# Antibody Fv variants against a TfoX N-terminal domain protein

The target was a TfoX N-terminal domain-containing protein from Bacteroidota: MKISLLKAFFAKFNSKNYFMAYSTDLADRIRERLSEVAGIEVSEKKMFSGLSFLVNGKMCINVSHDNLMCRYDPDLEEEVSEKNGFLPMMMKGKQLKGYCYVEPAGFQKPDDFEYWIKICLEYNSIAKASKKK

The starting design was an antibody Fv with heavy and light chains: VH: EVQLVQSGAEVKKPGESLKISCKGSGYNDNILYLGWVRQMPGKGLEWMGMIHIYNGDTRYSPSFQGQVTISADKSITTAYLQWSSLKASDTAMYYCARISDFPDDDDDSPWGQGTLVTVSS VL: DIVMTQTPLSSPVTLGQPASISCRSSQSADDGFFFPSVSWLQQRPGQPPRLLIYKADDRASGVPDRFSGSGAGTDFTLKISRVEAEDVGVYYCMQGYDFTITFGGGTKVEIK

Folding the sequences together gives this model.
């Protein structure tokens, strides 16, 4: 991240608008957890709405504002949709299965956070090239 | 099909206020950013800012910060661009556009038809 | 802010001949794999802009295959393999890296 590019001008701007972009605490939490996984390559990519964590070159889990944005096996949709903090991802008027946001209540506890990390990593490890329409 | 429909052309005098709109139809997206773009007569495109319709996250280009207000009404999937006091130099075509940073989006990012704003005495 | 420098400013082309438009960013757009680093827009006379290319080289729906995009890093190119009369207009590159969107200055394609 080019922190120095933003730093001098953004001291005032970042006190509000940058923090509204995504939670750096949540990003750090994900970064630390992914660093503990052996045998994966992790990269990060800024987005308009947050920060994406790519595992082995594919999107795995993201931060959007204070929420997680998760990519998981669409076959798990019924299980995932029952979880506390689940918010379906709606695109073009339809729910996009296999993607969701998770509000903070759904990952504050370590076990809940681990659940989301685990299902995202599991899908990432078996996912082939992204299916595009 | 997703469409962006903008409010009609406006003829105003310097000092008047104005609020123009961009309504998304066929949307029920919680990943929807709508952006505003100015095109002055005979000139190129200038990004003004954007808003996430459902959570209110609003971003302004530095050139437009404090010059306009971007807002939204999520109940009708509509973004607004507002001036408190128009200047003759605000005469331009104003476009809205869908902006998505979702990785698997098809990128059918439509543009609205434009709203011509004319400010003259 | 990232500056997009677009060349040429004007591209008069004989019908059926190729056109090539270049866009250079002031900083690398390497982060664009998931988030389109560079897009290309077409604006026909009197019309709103229309997306042609996103993610540097993916054609938007309904865009003819005579349009192609390429590039990475700081250098991006839009090519029209055989210019048609309907291709007259202004073409813009666009990038959305680092919480801002910026446009190139535009290239006018016209039939000579």
């Amino acid at each position: 991240m080019k922190i120095s590019l933003l730093k001098a001008f953004f001291a005032k701007f970042n006190s509000k608008n940058y923090f509204m972009a995504y939670s750096t605490d949540l990003a750090d939490r994900i970064r630390e957890r992914l660093s503990e996984v052996a045998g994966i390559e992790v990269s990060e990519k800024k987005m308009f709405s947050g920060l994406s964590f790519l595992v082995n070159g594919k999107m795995c889990i993201n931060v959007s504002h204070d929420n997680l944005m998760c990519r998981y096996d669409p076959d798990l949709e019924e299980e995932v949709s029952e979880k506390n903090g689940f918010l379906p991802m709606m695109m073009k008027g339809k729910q996009l299965k296999g993607y969701c946001y998770v509000e903070p209540a759904g990952f504050q506890k370590p076990d809940d956070f681990e659940y989301w990390i685990k299902i995202c990593l599991e899908y990432n490890s078996i996912a082939k090239a992204s299916k595009k329409k | 099909e997703v469409q962006l429909v903008q409010s009609g052309a406006e003829v105003k005098k310097p000092g008047e206020s104005l609020k123009i709109s961009c309504k998304g139809s066929g949307y029920n997206d919680n990943i929807l950013y709508l952006g505003w773009v100015r095109q002055m007569p005979g000139k190129g495109l200038e990004w003004m800012g954007m808003i996430h319709i459902y959570n209110g996250d609003t971003r302004y280009s530095p050139s437009f910060q404090g010059q306009v207000t971007i807002s939204a009404d999520k109940s009708i999937t509509t973004a607004y661009l507002q001036w408190s006091s128009l200047k003759a130099s605000d005469t331009a075509m104003y476009y809205c556009a869908r902006i998505s940073d979702f990785p698997d989006d098809d990128d059918d990012s439509p543009w609205g038809q434009g709203t011509l704003v004319t400010v003259s005495s | 802010d990232i500056v997009m420098t677009q060349t040429p400013l004007s591209s008069p082309v004989t019908l059926g001949q190729p056109a090539s438009i270049s866009c250079r960013s002031s900083q690398s757009a390497d982060d664009g794999f998931f988030f389109p680093s560079v897009s290309w827009l077409q604006q026909r006379p009197g019309q709103p802009p229309r997306l042609l290319i996103y993610k540097a080289d993916d054609r938007a729906s309904g865009v003819p295959d005579r349009f192609s995009g390429s590039g990475a890093g700081t250098d991006f190119t839009l090519k029209i393999s055989r210019v048609e009369a309907e291709d007259v207009g202004v073409y813009y590159c666009m990038q959305g890296y680092d919480f801002t969107i910026t446009f190139g200055g535009g290239t006018k394609v016209e039939i000579k």

The site combined a methionine-rich stretch (target Met89, Met90 and Met91), the adjoining Lys92, nearby Tyr99 and Tyr101, and a loop bearing Phe48. Heavy CDR-H1 and CDR-H3 covered the methionines, while both antibody chains met target Phe48. Numbering is sequential along each chain. All structures and binding effects described here were computed, not measured.

## 1. Heavy Ser109Glu

The starting design served as the first lead, and its heavy Ser109, in CDR-H3, had no lasting contact with the target. With glutamate there, predicted affinity fell sharply. No reliable complex emerged, so contacts did not explain the loss. Another acid directly after five aspartates may have unsettled this version of the loop.

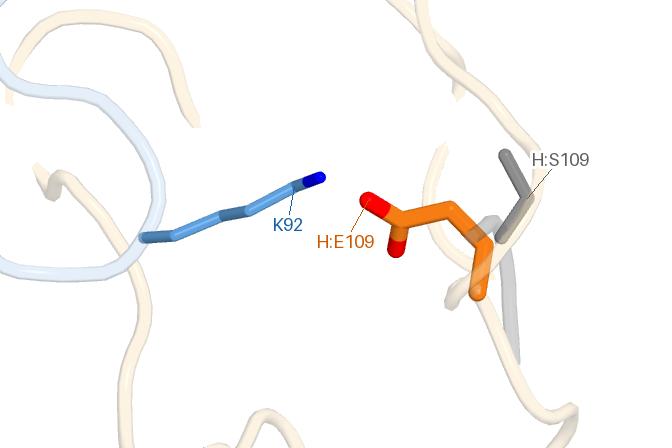
Heavy Ser109Glu is overlaid on the lead's pose, with the old side chain gray, the new one orange and target Lys92 blue. Dashes in these pictures mark polar contacts in a single prediction; a bond that most other predictions lack is treated as absent in the text.

## 2. Heavy Asp29Tyr

Heavy Asp29, in CDR-H1, lay against target Met90 and Met91 and hydrogen-bonded to the target backbone at Lys92 and Gly93. Tyrosine brought a steep fall in predicted affinity. The binding mode became uncertain, plausibly because a bulky ring could not reproduce those short polar bonds.

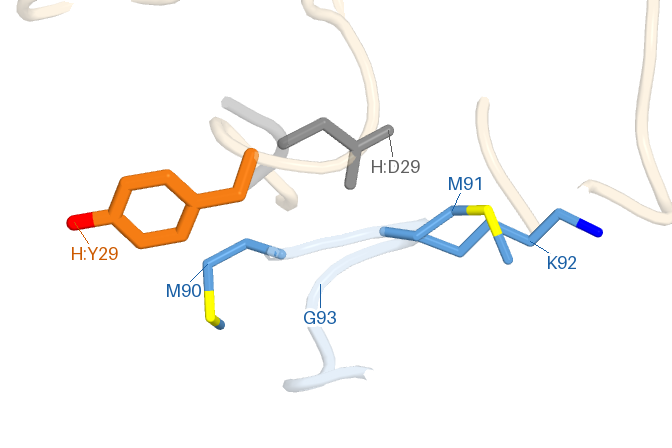
Heavy Asp29Tyr is overlaid on the lead's pose beside target Met90 through Gly93.

## 3. Heavy Ile31Phe and heavy Pro103Val

Heavy Ile31 in CDR-H1 touched target Met89, Met91 and Tyr101, while heavy Pro103 in CDR-H3 touched target Met47 and Met59. Predicted affinity fell. The new contacts could not be established, and either crowding by phenylalanine or loss of proline's rigidity could have been responsible.

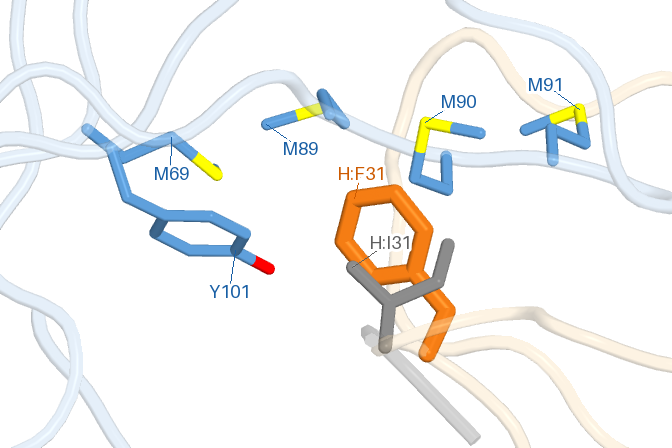
Heavy Ile31Phe is shown with target Met69, Met89, Met91 and Tyr101.

## 4. Heavy Asn30Trp and light Gln27Phe

Heavy Asn30 in CDR-H1 hydrogen-bonded to the target backbone at Pro88 and Met90 and rested against target Met89, Met90 and Tyr101. Light Gln27 in CDR-L1 had no persistent contact. Together, the substitutions made predicted affinity fall sharply, leaving no dependable pose. Losing the asparagine's bonds seemed the likelier cause, although neither change was isolated.

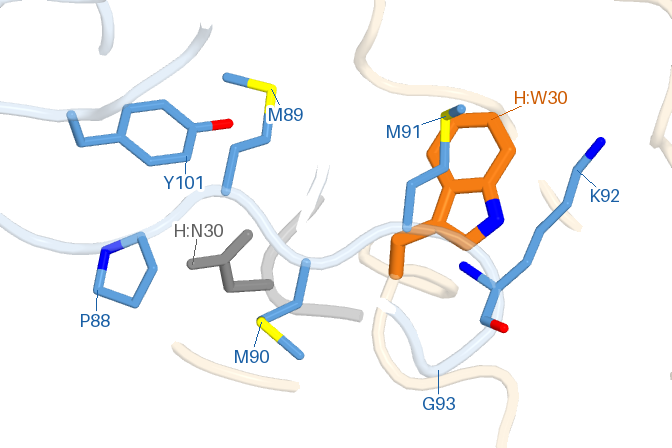
Heavy Asn30Trp is overlaid on the lead's pose near target Pro88, Met90 and Tyr101.

## 5. Heavy Asn30Val and heavy Asp104Val

This variant replaced both the backbone-binding heavy Asn30 and heavy Asp104, a CDR-H3 residue that touched and hydrogen-bonded to target Tyr99. A large fall in predicted affinity followed. The complex was poorly defined, but valine's side chain cannot form hydrogen bonds, so either position may have lost an anchor.

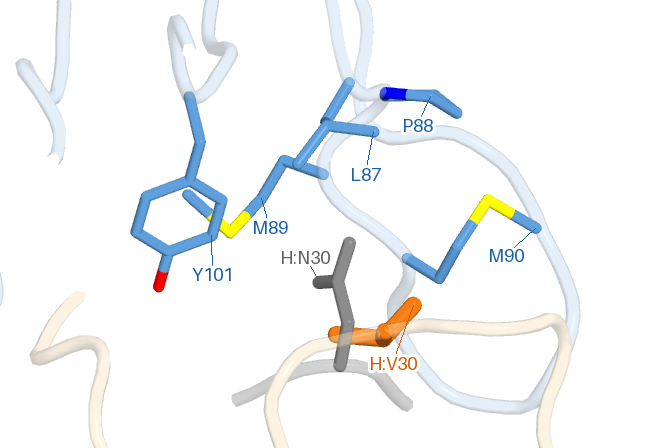
Heavy Asn30Val appears with target Pro88, Met89, Met90 and Tyr101.

## 6. Heavy Asp104Val

Here heavy Asp104, the partner of target Tyr99, was changed alone. Predicted affinity again fell steeply, with no trustworthy placement of the antibody. This substitution was therefore damaging by itself, probably through loss of the tyrosine hydrogen bond. The separate effect of heavy Asn30Val remained unknown.

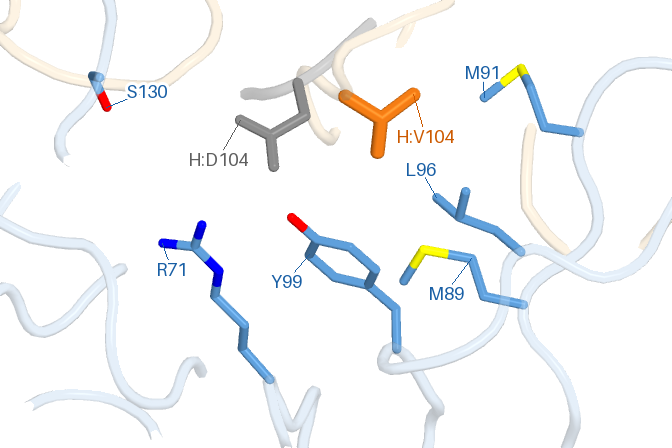
Heavy Asp104Val is shown among target Arg71, Met91, Leu96 and Tyr99.

## 7. Heavy Ile31Arg

Arginine took the place of heavy Ile31 against target Met89, Met91 and Tyr101. The fall in predicted affinity was large. No new contacts could be assigned, though a long, positively charged side chain may have been hard to accommodate there.

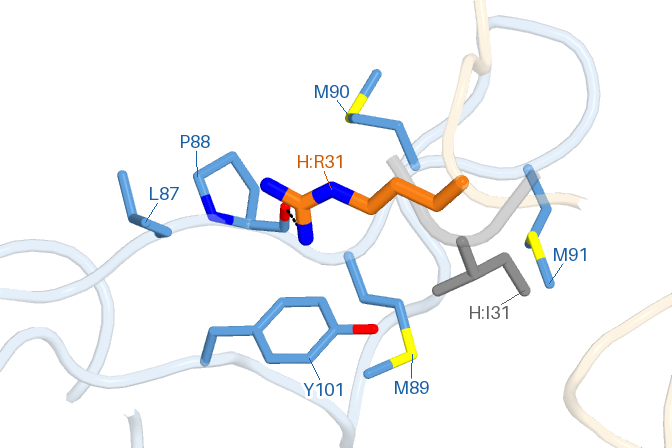
Heavy Ile31Arg appears beside target Met89, Met91 and Tyr101.

## 8. Heavy Asp105Asn

Heavy Asp105 in CDR-H3 leaned on target Met91 and formed a salt bridge with target Lys92. With the amide in its place, predicted affinity fell sharply and the pose became unreliable. Asparagine keeps roughly the same shape, which suggested that the negative charge mattered.

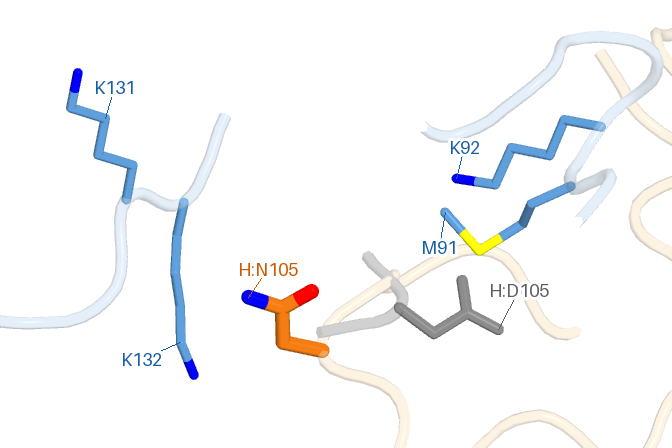
Heavy Asp105Asn is overlaid on the lead's pose with target Met91, Lys92, Lys131 and Lys132.

## 9. Heavy Asp29Phe and light Phe35Gly

Heavy Asp29 held the target backbone at Lys92 and Gly93, whereas light Phe35 in CDR-L1 only grazed target Lys45. Predicted affinity fell far below that of the current lead, and no clear binding mode remained. The loss resembled that with tyrosine at heavy 29, but glycine may also have loosened the light-chain loop.

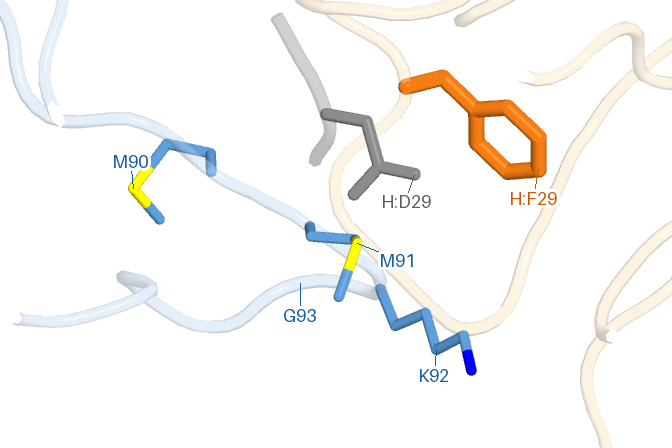
Heavy Asp29Phe is superimposed on the lead's pose alongside target Met90 through Gly93.

## 10. Heavy Asp29Trp

Tryptophan replaced heavy Asp29 along the target stretch from Met90 to Gly93. Predicted affinity fell heavily. The antibody could not be placed with certainty, and the indole was presumably too large to stand in for a small hydrogen-bond acceptor.

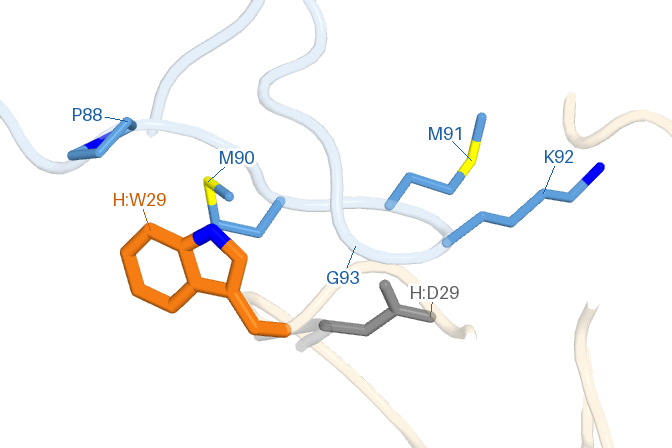
Heavy Asp29Trp is overlaid on the lead's pose near target Pro88 and Met90 through Gly93.

## 11. Heavy Asp104Arg and light Gly96Tyr

Heavy Asp104 bonded to target Tyr99, and light Gly96 in CDR-L3 just brushed target Phe48. Predicted affinity fell for the pair. Without a dependable structure, charge reversal in the heavy chain and added bulk in the light chain both remained possible causes.

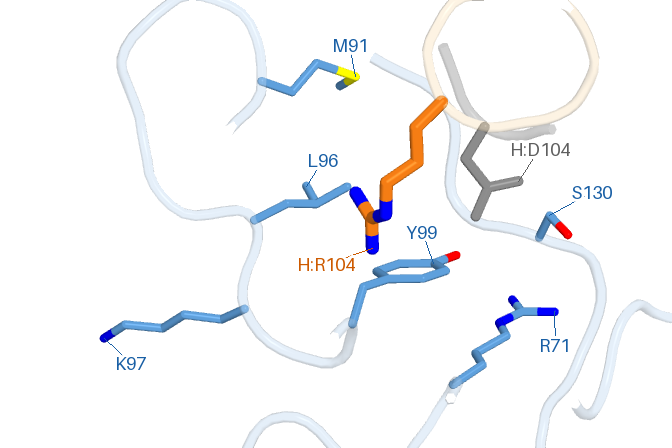
Heavy Asp104Arg is superimposed on the lead's pose with target Arg71, Lys97 and Tyr99.

## 12. Heavy Asp29Lys

This substitution reversed the charge of heavy Asp29, which bonded to the backbone of target Lys92 and Gly93. The result was a sharp fall in predicted affinity and an unresolved pose. Lysine's side chain cannot accept hydrogen bonds, and it may also have repelled target Lys92.

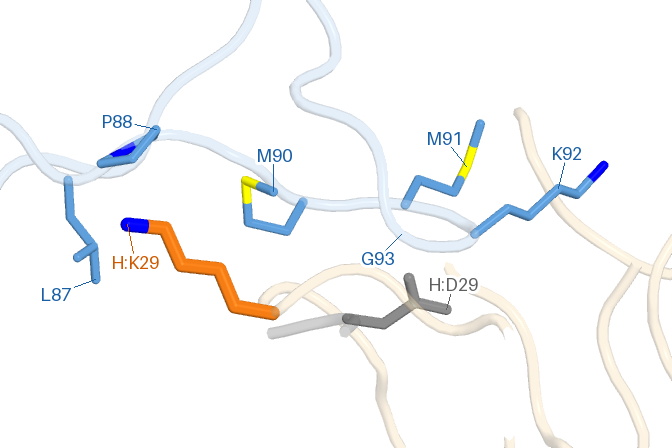
Heavy Asp29Lys is overlaid on the lead's pose next to target Met90 through Gly93.

## 13. Heavy Phe102Trp

Heavy Phe102 in CDR-H3 sat among target Met69, Met89, Met91, Leu96 and Tyr99. Predicted affinity fell with the larger ring. Its contacts were uncertain, but this hydrophobic pocket may already have been well filled by phenylalanine.

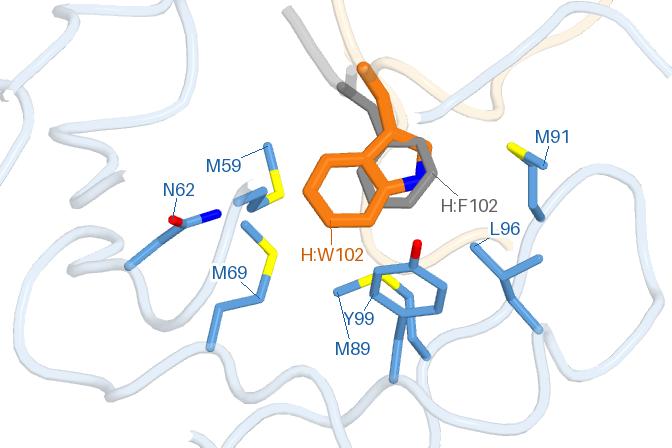
Heavy Phe102Trp is shown among target Met69, Met89, Met91, Leu96 and Tyr99.

## 14. Heavy Asp108Pro

Heavy Asp108, last in the CDR-H3 aspartate run, formed a salt bridge with target Lys92. Predicted affinity rose with proline, and this variant became the current lead. The proline had no sustained target contact, but the backbone of neighboring heavy Asp107 gained a hydrogen bond to target Lys92. Proline may have shaped the loop for that bond or eased repulsion among the aspartates.

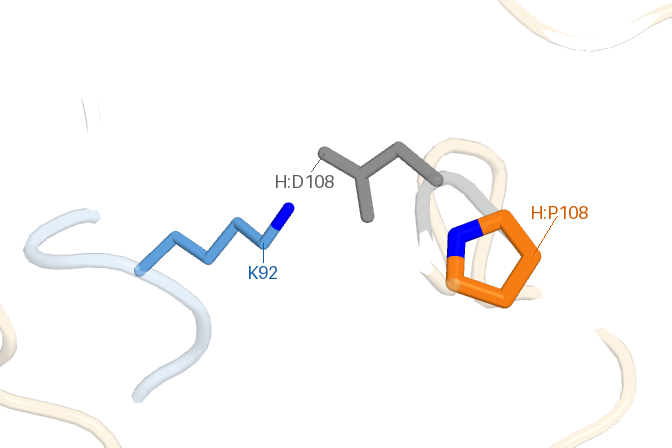
Heavy Asp108Pro appears with target Lys92.

## 15. Heavy Ile31Asp

In the lead carrying heavy Pro108, aspartate replaced heavy Ile31, which lay against target Met89, Met91 and Tyr101. Predicted affinity rose sharply, and the substitution was carried forward.

Heavy Asp31 hydrogen-bonded to target His65 and Tyr101. Elsewhere, heavy Gly26 gained a backbone-to-backbone bond with target Gly93, heavy Tyr33 hydrogen-bonded to target Ser49, and heavy Asp106 regained a salt bridge with target Lys92. Despite the nearby methionines, this position apparently suited a short acceptor able to engage the histidine and tyrosine. That reading also fitted the losses with arginine and with the paired variant containing phenylalanine.

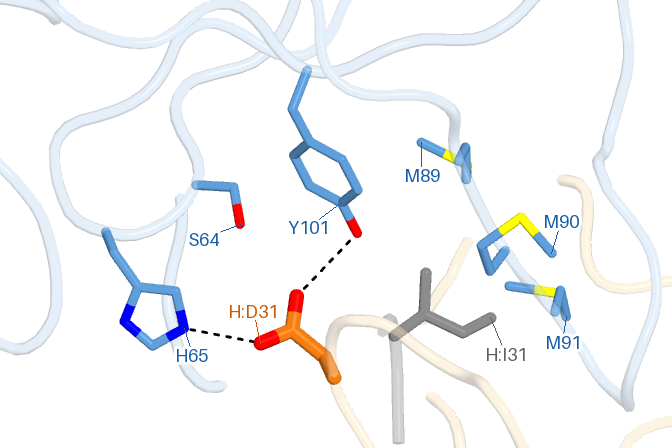
Heavy Ile31Asp is shown with target His65, Met89, Met91 and Tyr101.

## 16. Heavy Ser109Glu and light Phe99Ile

In the current lead, heavy Ser109 still lacked a stable contact, and light Phe99 in CDR-L3 rested against target Phe48. Predicted affinity rose, and both substitutions were kept.

Heavy Glu109 only skimmed target Lys92, while light Ile99 retained the contact with target Phe48. The backbone of heavy Asp106 gained a hydrogen bond to target Lys92. The heavy Gly26 bond was lost, as was packing of heavy Tyr27 against target Lys92 and of heavy Pro103 against target Met47. These mixed changes did not clearly explain the gain, and neither substitution could be credited alone. Heavy Ser109Glu had been very costly in variant 1, so its effect probably depended on context, perhaps on removal of the adjacent acid at heavy 108.

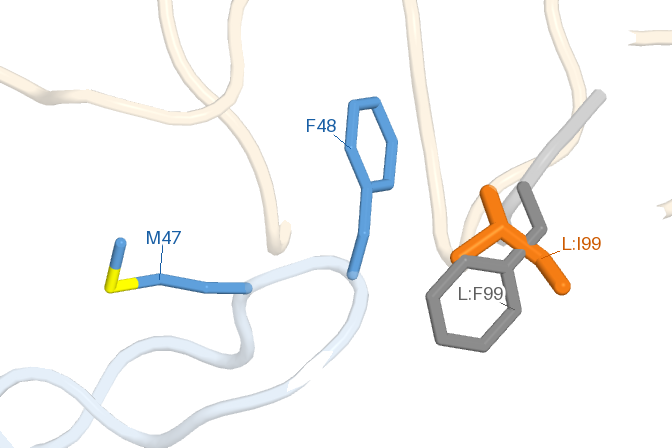
Light Phe99Ile appears beside target Met47 and Phe48.

## The final design

Variant 16 was the best overall, with predicted affinity far above the start. It carried heavy Ile31Asp, Asp108Pro and Ser109Glu, together with light Phe99Ile: VH: EVQLVQSGAEVKKPGESLKISCKGSGYNDNDLYLGWVRQMPGKGLEWMGMIHIYNGDTRYSPSFQGQVTISADKSITTAYLQWSSLKASDTAMYYCARISDFPDDDDPEPWGQGTLVTVSS VL: DIVMTQTPLSSPVTLGQPASISCRSSQSADDGFFFPSVSWLQQRPGQPPRLLIYKADDRASGVPDRFSGSGAGTDFTLKISRVEAEDVGVYYCMQGYDITITFGGGTKVEIK

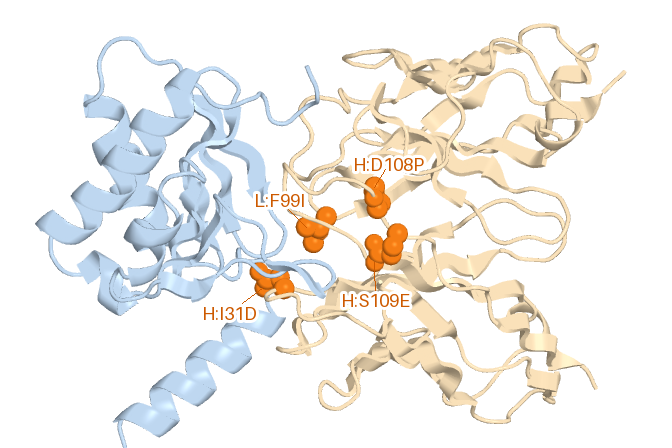
The whole final complex shows the target in pale blue, the binder in pale orange and the side chains changed from the start as orange spheres.

## What the target wants from a binder

The predictions favored short polar side chains in CDR-H1: heavy Asp29 and Asn30 for the target backbone, and heavy Asp31 for target His65 and Tyr101. In CDR-H3 they favored heavy Phe102 in the methionine-rich pocket, heavy Asp104 against target Tyr99 and a negative charge at heavy 105 for target Lys92. Proline was preferred at heavy 108, next to the backbone that also engaged that lysine. Target Phe48 was surrounded by largely hydrophobic residues, including heavy Tyr33, Met50 and Ile99 and light Ile99, although those heavy positions were never varied.

The predictions argued against aromatics or lysine at heavy 29, arginine at heavy 31, tryptophan at heavy 102, valine at heavy 104 and a neutral amide at heavy 105. Evidence against replacing heavy Asn30 or Pro103 came only from paired substitutions. Although the site was rich in methionine, modelled binding generally favored well-placed hydrogen bonds over added hydrophobic bulk.